Nanobody mutations against Galdieria cyclic pyranopterin monophosphate synthase

The target was cyclic pyranopterin monophosphate synthase from Galdieria, an enzyme of molybdenum cofactor biosynthesis, or possibly one domain of it. The site spanned a helix, neighbouring strands and several loops, including the C-terminal tail. All structures and binding outcomes described here came from a predictive model, and none was measured.

Target sequence: MVDVSNKETTVRSATAEAKVFIGEEVYKKLLDSKHSDIIETAKGNLFAVAQIAGIQAAKRTSELIPLCHPLLLHHVDIQLSLDRGQHLIYIRSTVKTKAETGVEMEALTAVTASALTVYDMCKSWSKRICIQQIQLLRKSGGKSGLYEKDSFSASPPYKEDLS

Starting nanobody (VHH) sequence: QVQLVESGGGLVQAGGSLRLSCAASRRSISFAQSAWFRQAPGKEREFVAKINEFIVRTTYGDSVKGRFTISRDKGKNTVYLQMDSLKPEDTAVYYCAASKWASLTDSEDGFDYWGQGTQVTVSS

The two are predicted to dock like this:
Amino acid sequence: MVDVSNKETTVRSATAEAKVFIGEEVYKKLLDSKHSDIIETAKGNLFAVAQIAGIQAAKRTSELIPLCHPLLLHHVDIQLSLDRGQHLIYIRSTVKTKAETGVEMEALTAVTASALTVYDMCKSWSKRICIQQIQLLRKSGGKSGLYEKDSFSASPPYKEDLS
Amino acid sequence: QVQLVESGGGLVQAGGSLRLSCAASRRSISFAQSAWFRQAPGKEREFVAKINEFIVRTTYGDSVKGRFTISRDKGKNTVYLQMDSLKPEDTAVYYCAASKWASLTDSEDGFDYWGQGTQVTVSS
């Protein structure tokens, strides 16, 4: 546990991302209903439950990651996007606080819990679901300033159909 | 590249109804969520309604609940705002917004694509 007693209280932000392969079979099940725009599972609405799980996990990060300081979070946003071409779900968290330490672990914990929730809600349809990547994309605030992964973009990292 | 285009605005008497439409210039683009915002003169832009393309749920601002309904026609990639029981306080420029990300937030920051806006004026 890092001693932060002499550090300045500043506005701090972090963005993390998870990449979840669901495959064609799960993809078809998610969209194979009377209303193809409904993403429902036996456990409820996939996107809503995964978003709530990520928000809750961000708030509980110090309970899971033993050397993290408990932080009062001022904002937690969880975004999901479906890559229809590659059958992937992208999950992105943004966490903001005003504190003496950063929120990178809160952002990472958030997308991790969301990814596990996607896995859990879809697992009856496929054994091939895979959480392929969890990474920090961006952080700001504090003495170290801005970090941003070279490939960072506000858009999801997949191509749309261009015609 | 991708443009959102609003239509259906105009002048209406208090108690009347209007239906706004929003279409994307490319039918093949897929949004995860769409929303309506509005801005009255001298005020900040405020959230009106949101629809998630992947869930049934819709979300409404407190001032429009029970009077406004957001919906979409998935075949035409068009989003609608049905506005009933209109009040003079509903007078504003209405903006359509969309994002490839689905989120629980209702803030402007959650949307990457915006229309030019359509004027709605509700007279006493």

Residues are numbered sequentially along each chain, without an antibody numbering scheme. Each round mutated the baseline, meaning the best binder so far.

Round 1 combined p.Ser30Asn in CDR1 with p.Ala102Ser and p.Leu104Phe in CDR3. Binder Ser30 had hydrogen-bonded to target Arg84 and Glu160. Binder Ala102 had touched target Phe47 and bonded through its backbone to Gln51 and Leu80, while binder Leu104 lay against that same glutamine. The modelled interaction became far stronger, and all three mutations were kept. The asparagine rested on target Arg84, the new serine offered its hydroxyl to Gln51, and the phenylalanine reached Ala48 and Ile52 as well. A better fit to the helix may have helped, but no mutation could be credited individually.

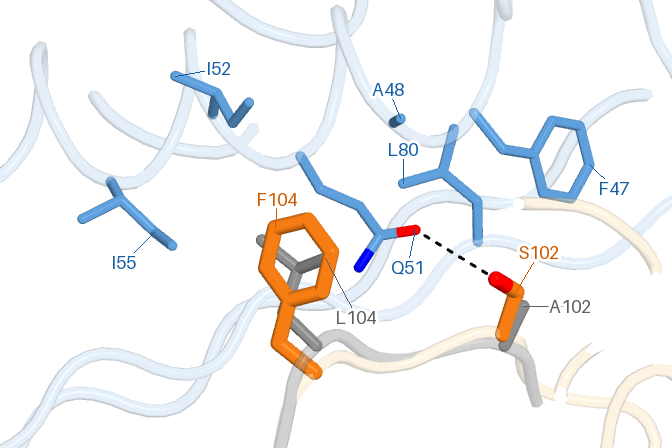
Binder p.Ala102Ser and p.Leu104Phe, with old side chains gray, new ones orange, and target residues including Phe47, Gln51 and Ile52 blue. The close-ups each come from a single predicted structure, whose polar contacts are dashed; the text counts only contacts that most of the models share.

Round 2 made p.Ser102Val, replacing a serine that touched target Phe47, hydrogen-bonded to Gln51 and paired backbones with Leu80. The variant was predicted to bind worse. Valine retained all three neighbours but bonded to the glutamine only through its backbone. The missing hydroxyl or the added branching may have been responsible.

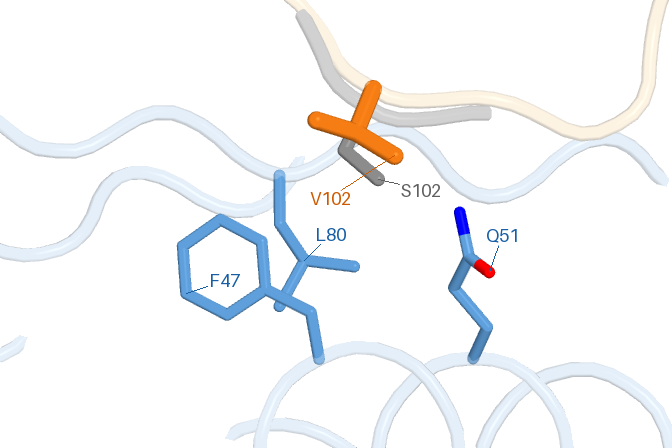
Binder p.Ser102Val beside target Phe47, Gln51 and Leu80.

Round 3 brought p.Asn30Lys, p.Glu53Asp in CDR2, and p.Ser102Thr. The asparagine had contacted target Arg84 and Glu160, the glutamate sat near the like-charged Asp37, and the serine bonded to Gln51. Together they were expected to reduce affinity. The charge repulsion disappeared, but so did the backbone bond to target Glu160 and a salt bridge from binder Arg72 to target Asp37. Threonine did not reproduce serine's side-chain bond, suggesting that a hydroxyl alone was insufficient.

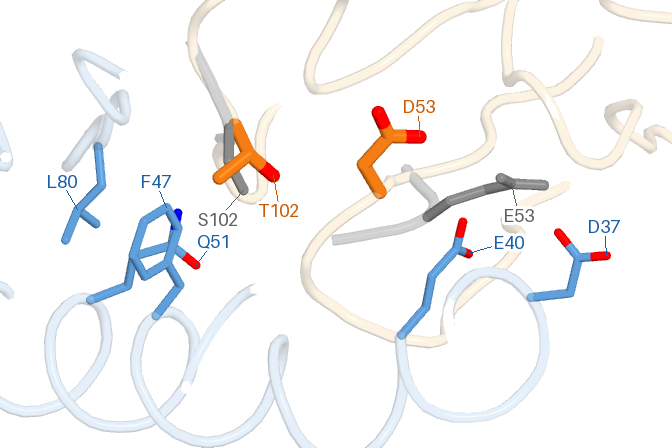
Binder p.Ser102Thr and p.Glu53Asp with target Asp37, Phe47, Gln51 and Leu80.

Round 4 applied p.Phe104Leu, removing the ring that covered target Ala48, Gln51 and Ile52. Predicted binding was about the same, and the baseline kept phenylalanine. Leucine touched only target Gln51, while binder Lys100 gained a salt bridge to target Glu160. The first round's gain therefore probably owed more to its other two mutations.

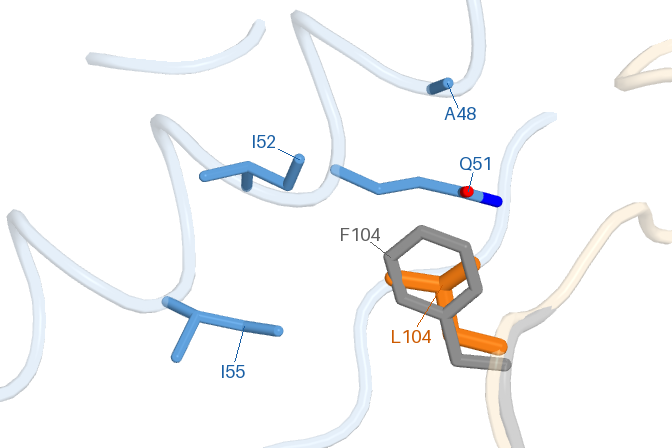
Binder p.Phe104Leu against target Ala48, Gln51, Ile52 and Ile55.

Round 5 joined p.Phe54Glu in CDR2 with p.Trp101Met and p.Asp112Asn in CDR3. The phenylalanine had lain against target Asp37, Ile39 and Phe47, and the aspartate had bonded to Ser155. The tryptophan had nestled between the target's strands (Gln79 to Ser81, Tyr90, Arg92) and tail (Ala154 to Pro156). This design was far inferior by the score and could not be placed reliably. Losing two well-packed aromatic rings was a plausible cause, though their effects could not be separated.

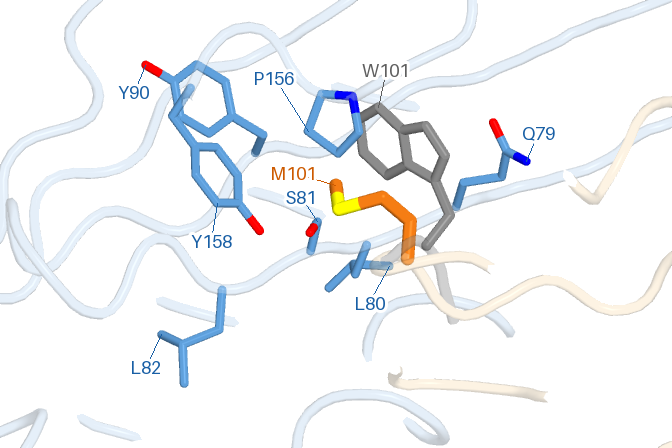
Binder p.Trp101Met laid onto the baseline pose, near target Gln79, Ser81, Tyr90 and Pro156.

In round 6, p.Ser103Lys replaced a CDR3 serine that hydrogen-bonded to target Asp77. It was predicted to impair binding severely. The lysine engaged target Gln79 instead, the binder shifted, and CDR2 lost contacts with target Asn45 and Ala48. Although its charge complemented the aspartate, lysine was probably too long for this spot.

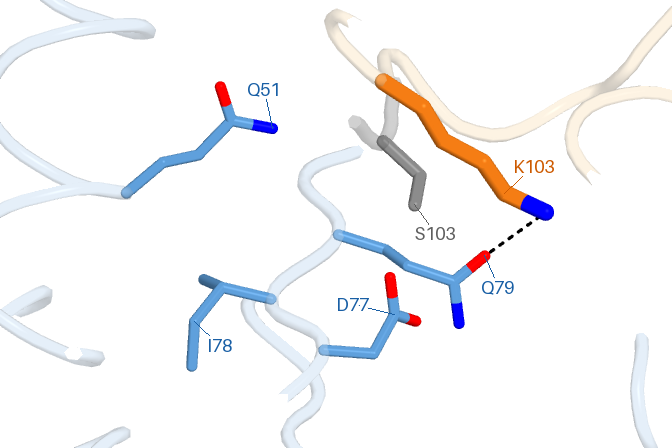
Binder p.Ser103Lys near target Gln51, Asp77, Ile78 and Gln79.

Round 7 paired p.Glu53Asp, at the acid close to target Asp37, with p.Phe104Met, at the ring on target Ala48, Gln51 and Ile52. Expected affinity was essentially unchanged, so neither was adopted. The shorter acid only grazed the target, and methionine still reached Gln51 and Ile52. Binder position 104 seemed to accept several sizeable hydrophobic residues.

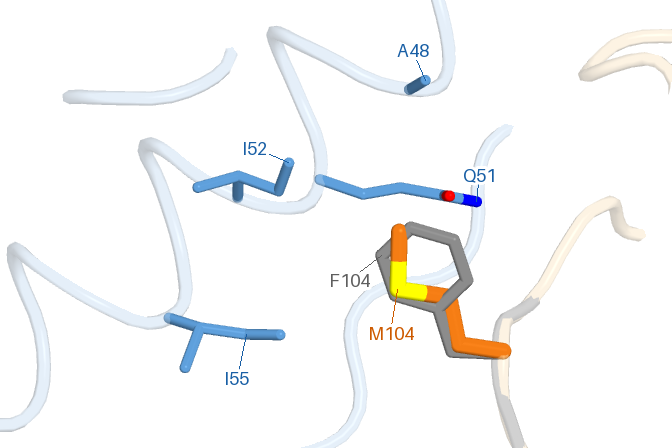
Binder p.Phe104Met alongside target Ala48, Gln51, Ile52 and Ile55.

Round 8 introduced p.Ser103Tyr and p.Phe104Thr, where the serine had bonded to target Asp77 and the phenylalanine had covered the helix. The modelled interaction became far weaker, with no dependable binding geometry from which to read contacts. Crowding by tyrosine would fit the earlier lysine result, but threonine's smaller hydrophobic surface could also have mattered.

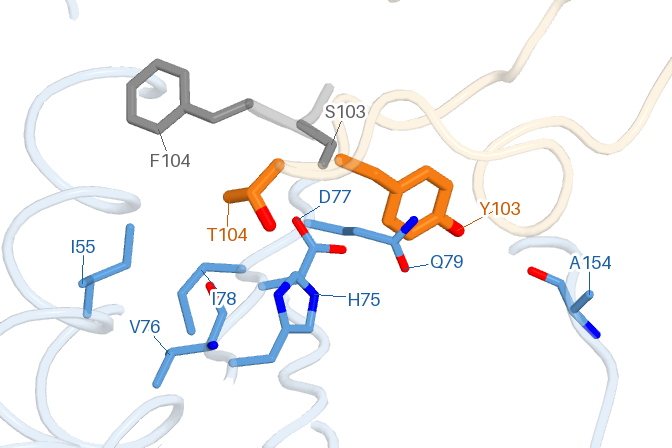
Binder p.Ser103Tyr and p.Phe104Thr laid onto the baseline pose, near target Ile55, His75, Asp77 and Gln79.

Round 9 comprised p.Ile55Phe in CDR2, with p.Lys100Arg and p.Ser102Trp in CDR3. The isoleucine had touched target Asn45, Phe47 and Ala48, the lysine Ser81 and Pro156, and the serine Phe47, Gln51 and Leu80. The variant was predicted to bind far worse. Arginine preserved lysine's contacts, but the binder shifted, with phenylalanine reaching target Leu30, Lys43 and Gly44 and tryptophan reaching Ala48. The two added rings probably needed more room than the helix allowed.

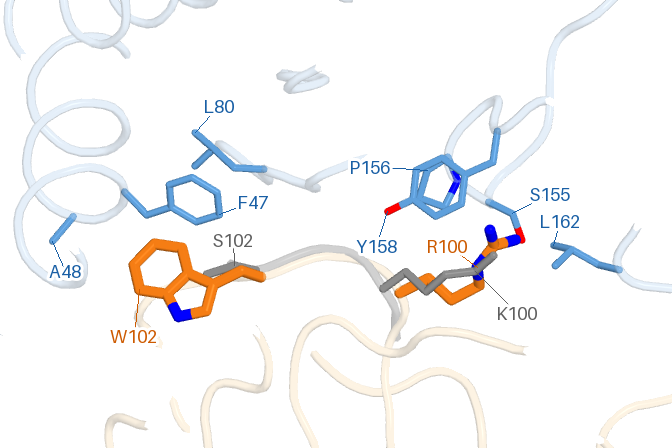
Binder p.Ser102Trp and p.Lys100Arg with target Phe47, Leu80, Pro156 and Tyr158.

Round 10 tested p.Ser102Leu alone, at the serine between target Phe47, Gln51 and Leu80. Expected affinity fell sharply. The backbone pairing survived, but the side-chain bond to the glutamine vanished and CDR2 lost contacts with target Asn45 and Phe47. Taken with valine, this suggested little tolerance for bulk at binder position 102.

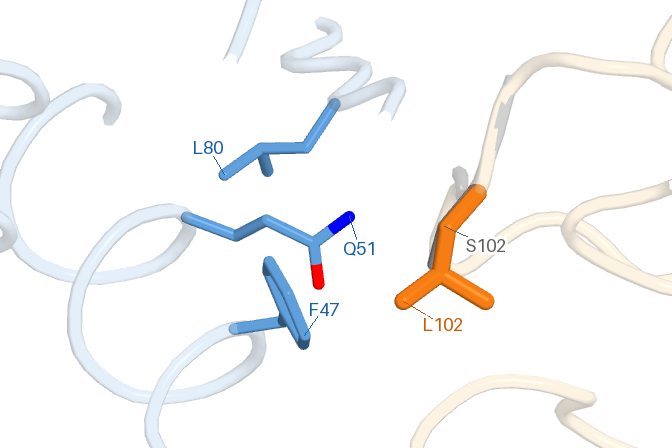
Binder p.Ser102Leu among target Phe47, Gln51 and Leu80.

Round 11 made p.Phe54Leu, replacing the ring against target Asp37, Ile39 and Phe47. The mutation was predicted to improve binding and entered the baseline. Leucine settled on target Ile38 and Phe47 and kept the backbone bond to Asn45. A smaller hydrophobic residue may have fitted this loop better, although several contacts elsewhere were lost and the contacts did not clearly explain the gain.

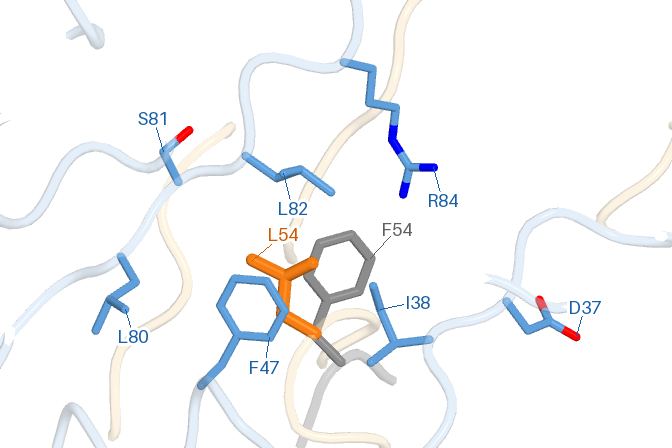
Binder p.Phe54Leu near target Asp37, Ile38, Phe47 and Leu82.

Round 12 combined p.Arg26Lys in CDR1 with p.Ile55Lys. The arginine had rested on target Leu162, and the isoleucine on Phe47 and Ala48. By the score, the pair was far inferior. Binder Lys26 made no lasting contact, binder Lys55 moved to target Asn45, and the salt bridge from framework Lys74 to target Asp37 broke. Placing a charge against a nonpolar patch was a likely contributor.

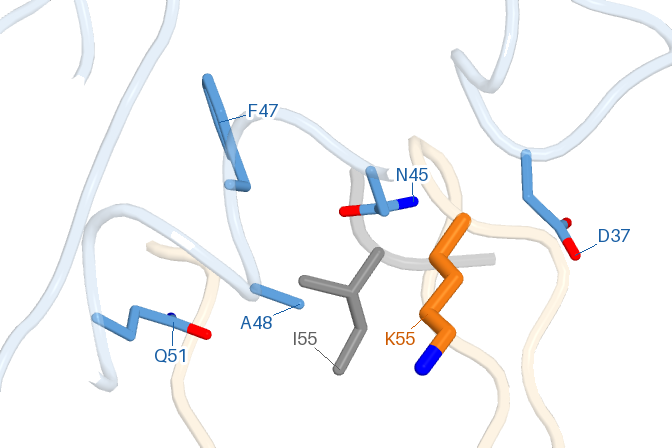
Binder p.Ile55Lys beside target Asn45, Phe47 and Ala48.

Round 13 applied p.Leu54Asn, p.Val56Ile and p.Phe104Tyr. The leucine had contacted target Ile38 and Phe47, the CDR2 valine had brushed Ile38 and Asn45, and the phenylalanine had covered target Gln51, Ile52 and Ile55. The modelled interaction got weaker. Asparagine bonded to the backbone of target Asp37 and isoleucine met Ile38, but tyrosine held only Gln51. The new polar bonds may not have repaid the lost hydrophobic packing.

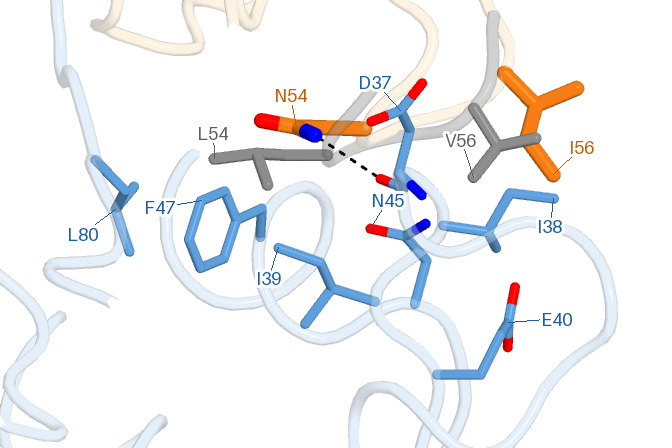
Binder p.Leu54Asn and p.Val56Ile with target Asp37, Ile38, Asn45 and Phe47.

Round 14 introduced p.Lys100Arg and p.Gly110Tyr in CDR3. The lysine had contacted target Ser81 and Pro156 and formed a salt bridge with Glu160, whereas the glycine had no stable partner. The pair was expected to enhance affinity, and both were carried forward. Arginine added a bond to the backbone of target Tyr158, and tyrosine lay across Asp77 and Gln79. Binder Trp101, Asp112 and Tyr113 also gained contacts with the tail. Broader coverage plausibly outweighed the hydrogen bonds lost by binder Asn30 and Ser102, though neither mutation was tested alone.

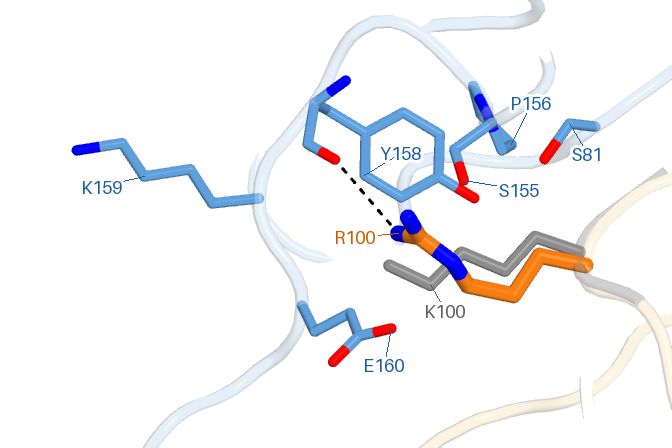
Binder p.Lys100Arg beside target Ser81, Pro156, Tyr158 and Glu160.

Round 15 paired p.Trp101Leu with p.Tyr110Gly. The tryptophan had bridged the target's strands and tail, and the tyrosine had covered target Asp77 and Gln79. Predicted binding was far worse, and no trustworthy pose emerged. Because earlier baselines had tolerated the glycine, losing the broad indole ring and its hydrogen-bond donor was the likelier cause.

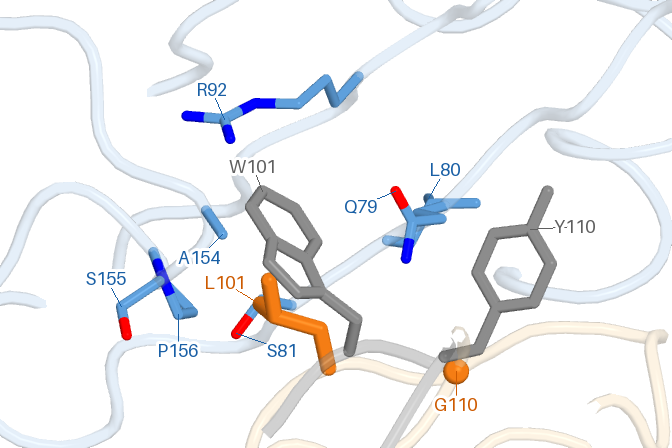
Binder p.Trp101Leu and p.Tyr110Gly laid onto the baseline pose, near target Gln79, Arg92 and Pro156.

Round 16 brought p.Glu53Met, p.Ser102Tyr and p.Phe104Met. The glutamate had skimmed target Ile38, the serine had paired with the Leu80 backbone, and the phenylalanine had touched target Gln51, Ile52 and Ile55. The set was predicted to impair binding greatly. Tyrosine engaged target Phe47 and Gln51, but both methionines made limited contact, and CDR2 lost contacts with target Ile38, Asn45 and Phe47 while gaining one with Ile39. Bulk at binder position 102 may again have disturbed the neighbouring loop.

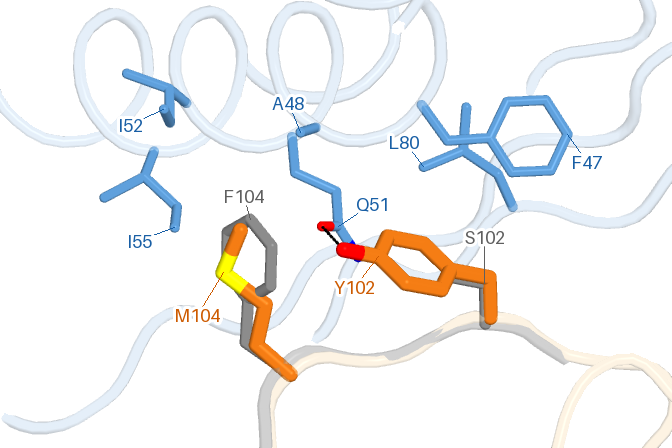
Binder p.Ser102Tyr and p.Phe104Met against target Phe47, Gln51, Ile52 and Leu80.

Round 17 made p.Ile55Leu and p.Tyr110Pro, where the isoleucine had met target Phe47 and Ala48 and the tyrosine Asp77 and Gln79. The result was inferior by the score. Leucine kept the same partners, but proline had no steady contact, and binder Arg100 let go of target Tyr158 and Glu160. This pointed tentatively to the CDR3 mutation, through lost packing or a constrained backbone.

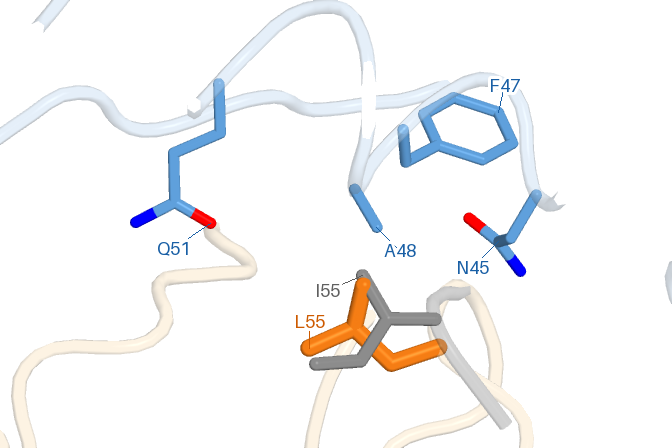
Binder p.Ile55Leu near target Asn45, Phe47, Ala48 and Gln51.

Round 18 combined p.Asn30Lys, p.Leu54Gly and p.Asp112Phe. The asparagine had touched target Arg84, the leucine Ile38 and Phe47, and the aspartate Ser155. The modelled interaction weakened greatly. In a shifted pose, lysine met target Leu31, glycine only skirted the helix, and phenylalanine lay on Ala154 and Ser155 without the former hydrogen bond. Losing a hydrophobic anchor in CDR2 may have let the binder slide, though any of the three could have contributed.

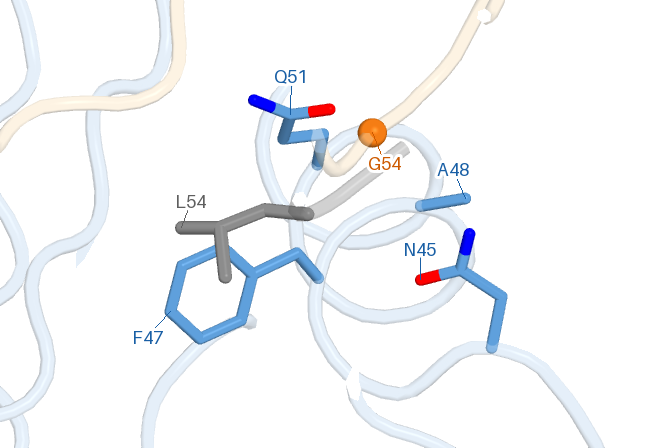
Binder p.Leu54Gly, with the old binder laid onto the new pose, near target Asn45, Phe47, Ala48 and Gln51.

The best design was the baseline set in round 14, which was predicted to bind far better than the start. It carried p.Ser30Asn, p.Phe54Leu, p.Lys100Arg, p.Ala102Ser, p.Leu104Phe and p.Gly110Tyr.

Final sequence: QVQLVESGGGLVQAGGSLRLSCAASRRSINFAQSAWFRQAPGKEREFVAKINELIVRTTYGDSVKGRFTISRDKGKNTVYLQMDSLKPEDTAVYYCAASRWSSFTDSEDYFDYWGQGTQVTVSS

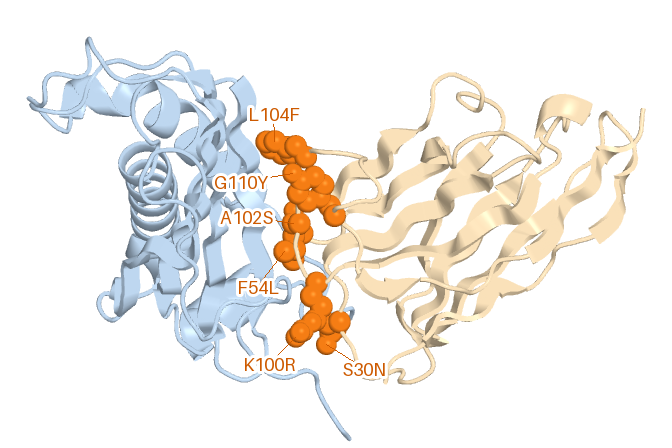
The whole final complex, with the target pale blue, the binder pale orange and side chains differing from the start as orange spheres.

Overall, the predictions favored an interface centred on CDR3. Binder Trp101 filled the space between the target's strands and tail, and a small Ser102 paired backbones with target Leu80. Binder Arg100 and Tyr110, favored as a pair, extended contact over the tail and strands, while position 104 accepted phenylalanine, leucine or methionine against the helix. In CDR2, the preference was for medium aliphatic residues, Leu54 and Ile55, on target Ile38, Phe47 and Ala48. At the rim, binder Asn30 met target Arg84 and binder Asp112 bonded to target Ser155.

The clearest things to avoid, shown by single mutations, were valine or leucine at binder position 102 and lysine at 103, suggesting that both positions should stay small. Combined mutations also argued, less directly, against replacing binder Trp101, putting polar residues or glycine at position 54, and putting a charge or an aromatic ring at position 55.